Client: The target is a STAS/SEC14 domain-containing protein from Rufibacter, possibly just one domain of it. Where does my 63-residue minibinder sit on it?

Target sequence: MDPVETESFKVLLNESHQIGILIWKREISLEECQQGLRELFYLLDEHELGKCLIDTNHRGELSSEAEEWEISLLQNDKLTFKAKELHIALLMSEEKYQKMIHDYSLDRVCKYNLPIKINYFTHNEEAMDWLIHEPPVNSK

Starting binder: SAEIVIELVKKLQRKGFNYEQIYDLLPKKYQKLFEKAREEAKKHGGNMFYIFAVFIKLVEKSE

Consultant: The site takes in a target helix carrying Y97 and I101, the stretch from Y104 to Y112, and a strand around Y120. All structures and binding effects here are computed predictions, not laboratory measurements.

Client: What does Q13I, in the binder's first helix, do?

Consultant: It comes out far behind the start in the prediction, with no reliable placement on the target. Q13 hydrogen-bonds to the target's Y97, N119 and the backbone of Y120. Isoleucine's side chain cannot make those bonds, which probably explains the loss.

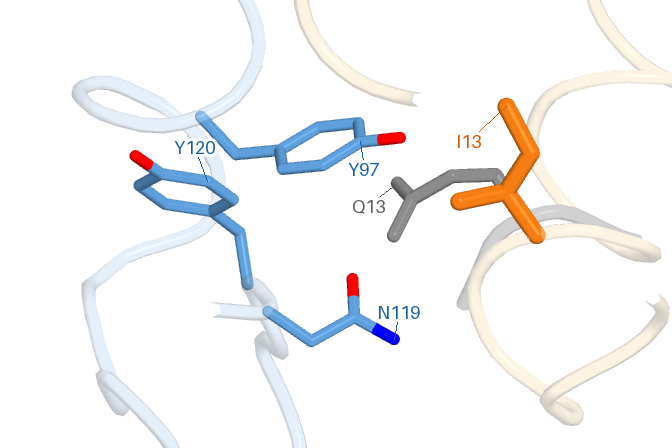
Q13I is overlaid on the earlier pose, with the old side chain gray, the new one orange, and target residues Y97, N119 and Y120 blue. Throughout, dashed lines are the polar contacts of just the one model drawn; the text counts only contacts that most of the models share.

Client: And F49L, Y50F and I56V together, in helix 4?

Consultant: That design is far less likely to bind, by the model. Originally, F49 rests against the target's M100, I101 and Y120, Y50 against Y104 and V109, and I56 against I101. Trimming all three leaves no dependable pose, and this trial cannot apportion the blame.

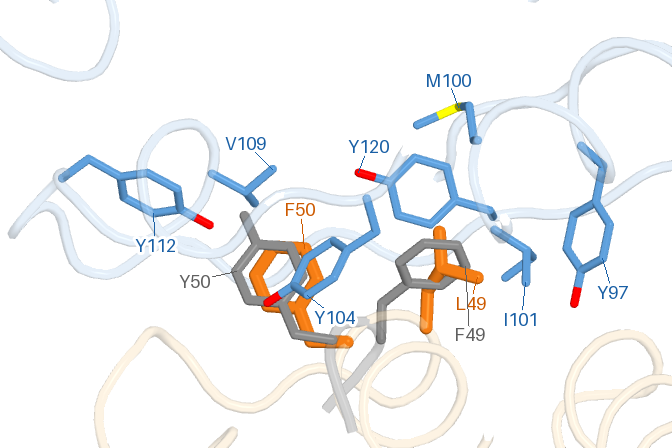
F49L and Y50F are shown with target residues including M100, I101, Y104 and Y120.

Client: What about A41Q, in helix 3?

Consultant: It comes out ahead in the prediction and becomes the best design so far. Neither residue holds a steady contact with the target, so the effect may be indirect. Elsewhere, binder G46 gains a backbone hydrogen bond with target C110, while H44 and V54 lose packing against the target's V109 and L106, respectively.

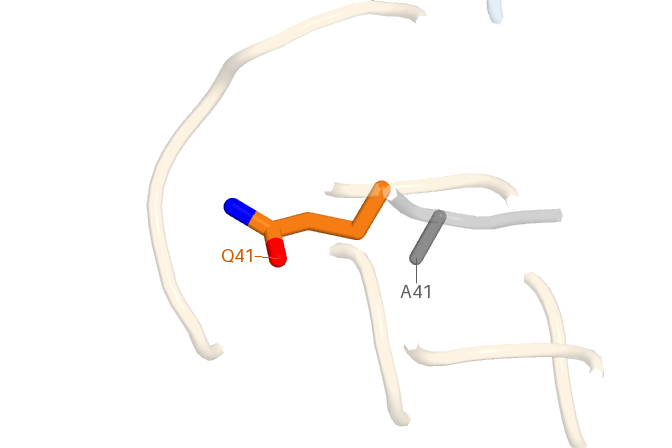
A41Q is shown with no target residue near enough to draw.

Client: On top of that, how does V54I in helix 4 fare?

Consultant: The model rates it more likely to bind, so it is kept. The contacts don't explain why: valine touches target Y104, isoleucine has no lasting contact, and the new bond from binder G46 disappears.

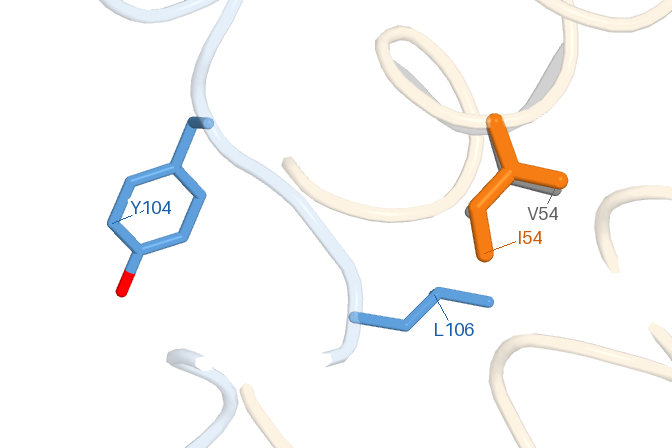
V54I is shown with target Y104 and L106.

Client: What happens with Y50G, a turn earlier?

Consultant: It falls far behind in the prediction. The tyrosine ring lies against the target's Y104 and V109, whereas glycine only grazes Y104. Losing that surface probably hurts, and glycine's flexibility may also loosen the helix.

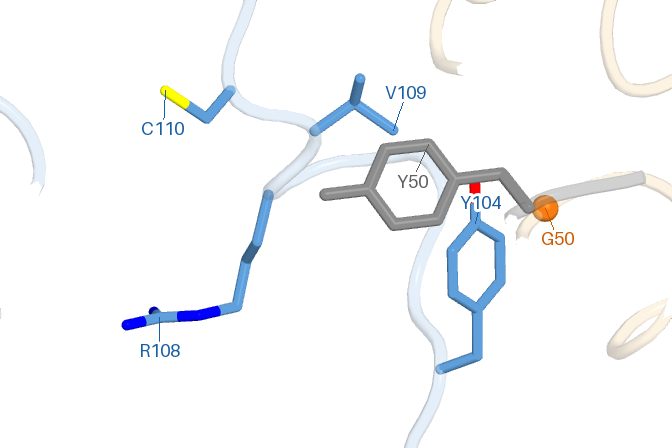
Y50G appears beside target Y104, R108, V109 and C110.

Client: How about R14K in helix 1 with F52V in helix 4?

Consultant: The pair comes out ahead in the prediction, and both are carried forward. Lysine keeps arginine's salt bridge to target E94 and its packing on Y97 and T122, though not the hydrogen bond to T122. Valine settles against target I101, which phenylalanine only brushed. Binder I56 also reaches target H102, and N47 shifts its hydrogen bond from target Y120 to the I118 backbone. Helix 4 may seat better, but neither mutation can be credited alone.

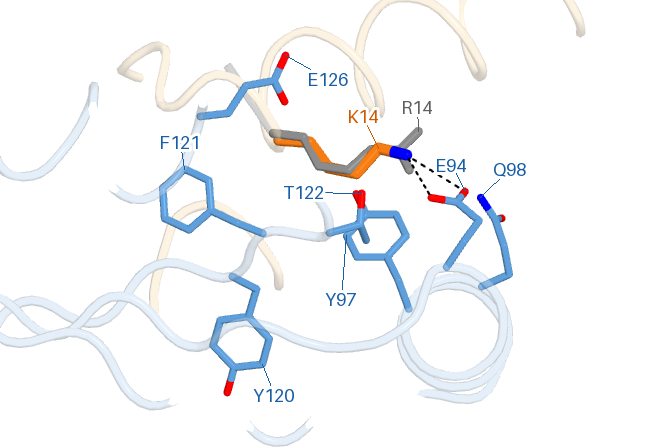
R14K is shown with target residues including E94, Y97 and T122.

Client: And Y50F with I54G?

Consultant: The prediction is about level, so neither is kept. Phenylalanine packs against the target's Y104 and V109, suggesting that the ring at 50 matters more than its hydroxyl. Glycine gives up most of isoleucine's contact with target Y104 and L106, though a new hydrogen bond from binder Q41 to Y104 may compensate.

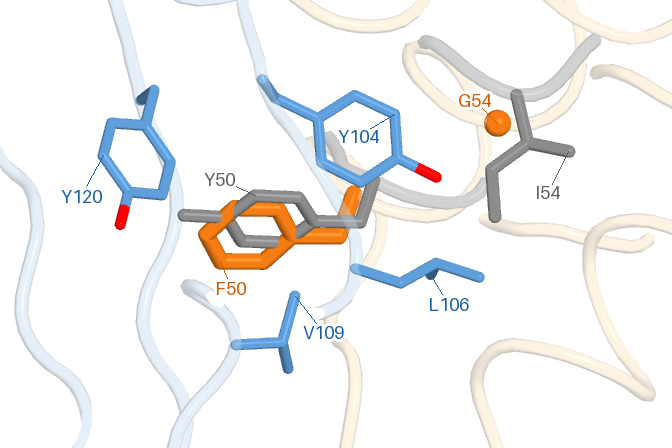
Y50F and I54G appear with target Y104, L106, V109 and Y120.

Client: What does I56V do by itself?

Consultant: It is about as likely to bind, by the model, and I56 stays. The shorter valine loses target H102 but still meets I101. With both Y50F and I56V tolerated in later designs, F49L becomes the likeliest culprit in the earlier triple mutation.

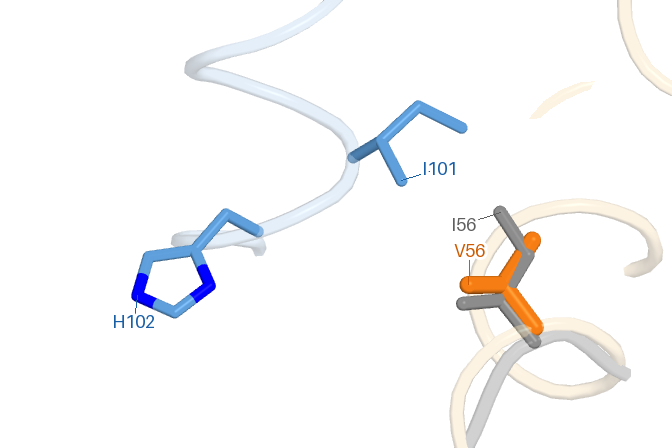
I56V is shown beside target I101 and H102.

Client: What about N47E, in the loop before helix 4?

Consultant: It makes little difference to the prediction and is set aside. Asparagine hydrogen-bonds to the backbone of target I118; glutamate instead leans on I118 and bonds to Y112. That looks like an even trade.

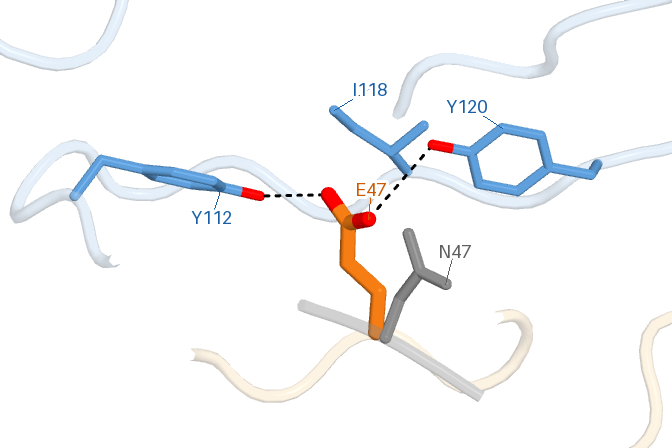
N47E appears with target Y112, I118 and Y120.

Client: And F49Y, which adds a hydroxyl?

Consultant: Binding becomes far less likely, by the model. Tyrosine keeps the packing against the target's Y97, M100, I101 and Y120, and even adds hydrogen bonds to the M100 and I101 backbone, so the contacts alone don't explain it. Perhaps burying a polar group in this greasy pocket costs more than those bonds repay.

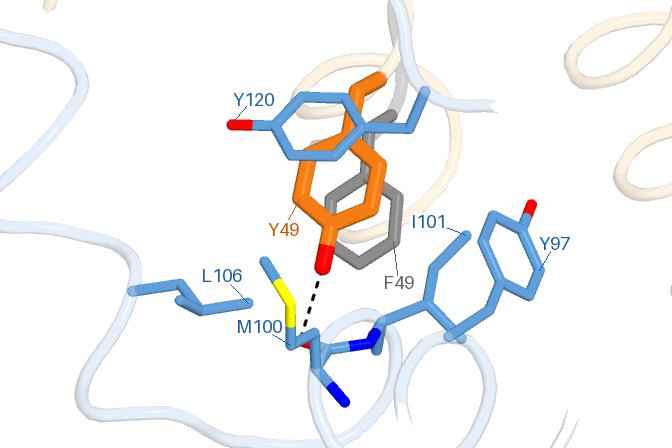
F49Y is shown among target Y97, M100, I101, L106 and Y120.

Client: How does K15N, in helix 1, fare with I56M?

Consultant: They land far behind in the prediction. Asparagine still touches target E126 but loses lysine's salt bridge to it. Methionine keeps target I101 and loses H102, while binder A53 slips off I101. The lost charge, the disturbed packing or both could be responsible.

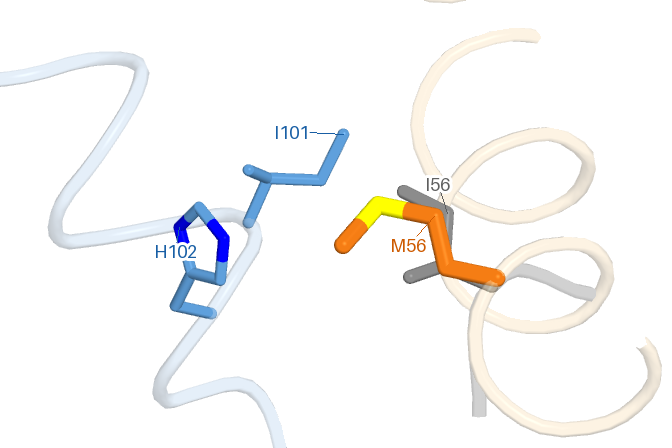
I56M appears next to target I101 and H102.

Client: What about H44Y, G45N and N47E, where helix 3 runs into the loop?

Consultant: This design is more likely to bind, by the model, and all three join the best design so far. Tyrosine covers the target's L106 and V109, where histidine reached only L106. Glycine hardly met the target, but N45 rests on Y112 and hydrogen-bonds to the backbone of C110 and Y112. E47 repeats its earlier contacts. Since it was neutral alone, the gain probably involves position 44, 45 or both.

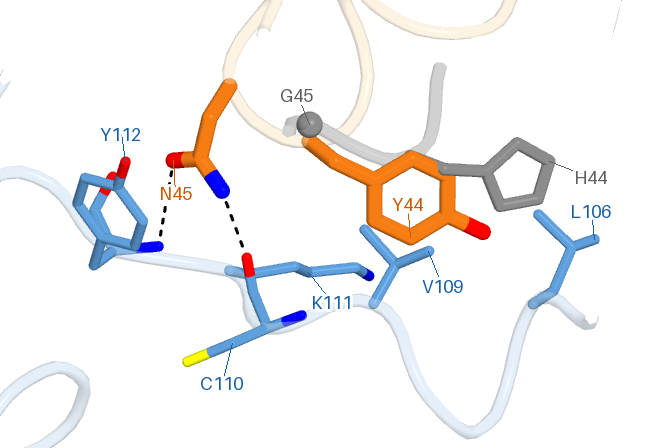
H44Y and G45N are shown with target L106, V109, C110, K111 and Y112.

Client: And Q31R, in helix 3, with I54A?

Consultant: They come out roughly even in the prediction and are not adopted. Position 31 has no steady target contact either way, and alanine still reaches target Y104. Binder E40 gains contacts with target Y104 and L106, while N45 loses its bond to C110. Again, bulk at 54 seems dispensable.

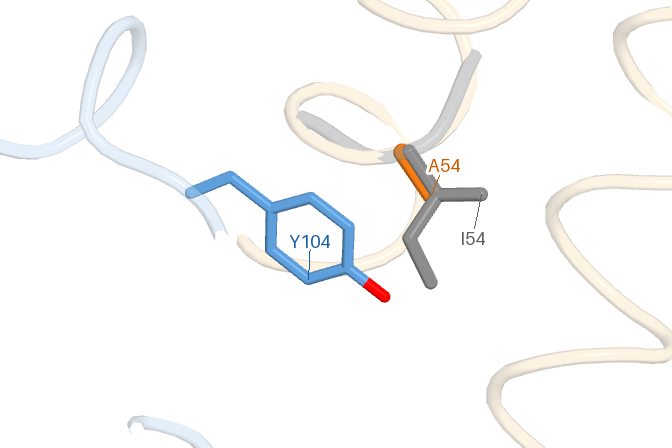
I54A is shown beside target Y104.

Client: What does K10R do in helix 1?

Consultant: It comes out behind in the prediction. Both residues lie along the target's Y97 and I101 and hydrogen-bond to H102, but arginine merely touches Q98, where lysine bonds to it. The charge is unchanged, so lysine's smaller tip may simply fit better.

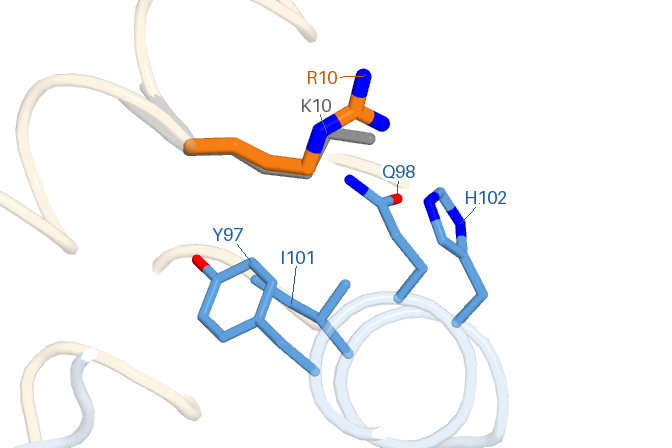
K10R appears with target Y97, Q98, I101 and H102.

Client: How about N45L, in the loop?

Consultant: The model makes it far less likely to bind and finds no convincing pose. Leucine is similar in size but lacks the amide that bonds to the backbone of target C110 and Y112. A greasy group probably suits that polar edge poorly.

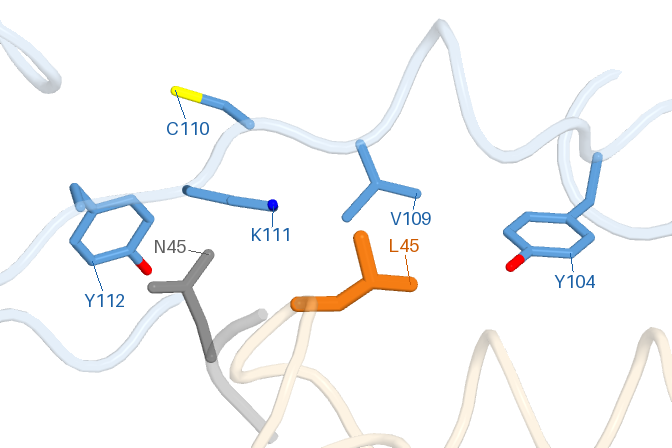
N45L is overlaid on the earlier pose, near target residues including C110, K111 and Y112.

Client: What if K14R, Y44H and N45G restore three starting residues?

Consultant: The result is far behind the best design so far in the prediction. Arginine keeps the target's Y97 and T122 but here lacks the E94 salt bridge. Histidine leaves target L106 and V109 and only skims K111, and glycine loses the backbone bonds. This fits a role for 44 and 45, though the change at 14 cannot be separated out.

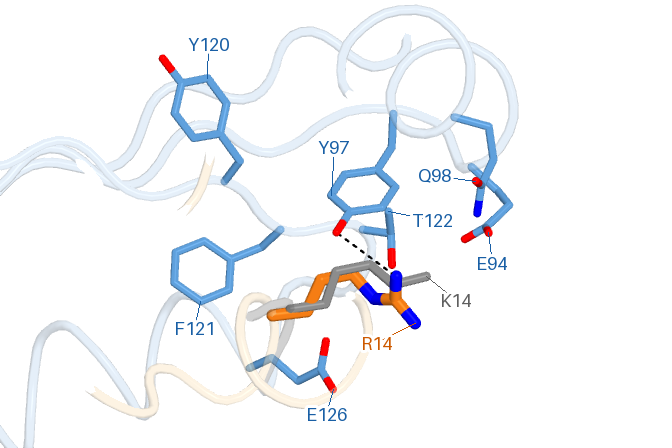
K14R is shown with target residues including E94, Y97 and T122.

Client: And A53E, in helix 4?

Consultant: It is far less likely to bind, by the model, with no trustworthy pose. Alanine's methyl group tucks against the target's I101 and Y104, where a longer, charged side chain probably finds neither room nor a partner.

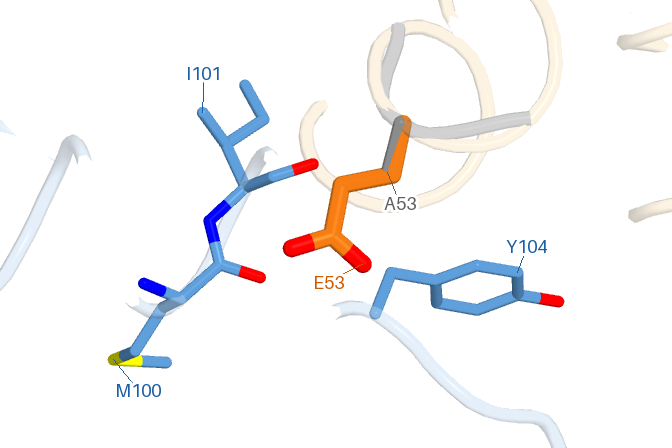
A53E is overlaid on the earlier pose, beside target M100, I101 and Y104.

Client: What about G16H, in the loop after helix 1?

Consultant: The prediction puts it behind, so glycine stays. Histidine packs against the target's F121 and W130, which glycine only grazed, and hydrogen-bonds to D129. Those gains don't explain the result; the turn may need glycine's backbone freedom.

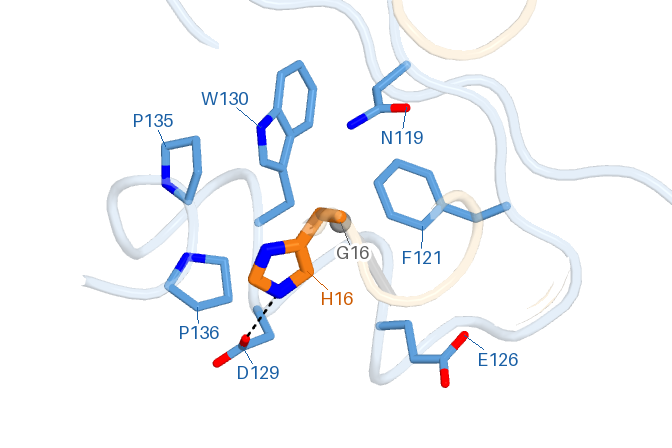
G16H appears with target residues including F121, D129 and W130.

Client: Which design is best overall?

Consultant: The one carrying R14K, A41Q, H44Y, G45N, N47E, F52V and V54I. It is far more likely to bind than the start, by the model, and its interface is predicted with confidence.

Final binder: SAEIVIELVKKLQKKGFNYEQIYDLLPKKYQKLFEKAREEQKKYNGEMFYIVAIFIKLVEKSE

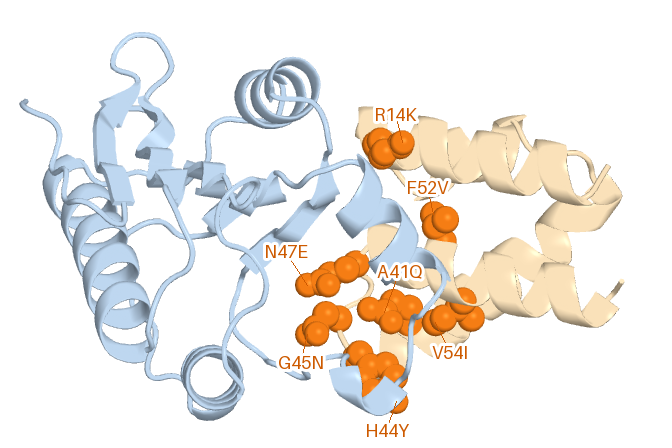
The final complex shows the target in pale blue and the binder in pale orange, with side chains that differ from the start as orange spheres.

Client: So what does this target want from a binder?

Consultant: The predictions favor a snug hydrophobic face on helix 4 against the target's I101 and Y104: phenylalanine at 49, an aromatic ring at 50, little alanine at 53, and branched side chains at 52 and 56. Position 54 is more forgiving.

On one side, they favor polar contacts from helix 1: K10 to the target's Q98 and H102, Q13 to Y97, N119 and Y120, and positive charges at 14 and 15 facing E94 and E126. On the other, they favor Y44 over the target's L106 and V109, with the N45 amide bonding to the backbone of C110 and Y112.

They argue against greasy replacements at 13 or 45, a hydroxyl at 49, glycine at 50, glutamate at 53, arginine at 10 and histidine at 16, even where the change adds contacts.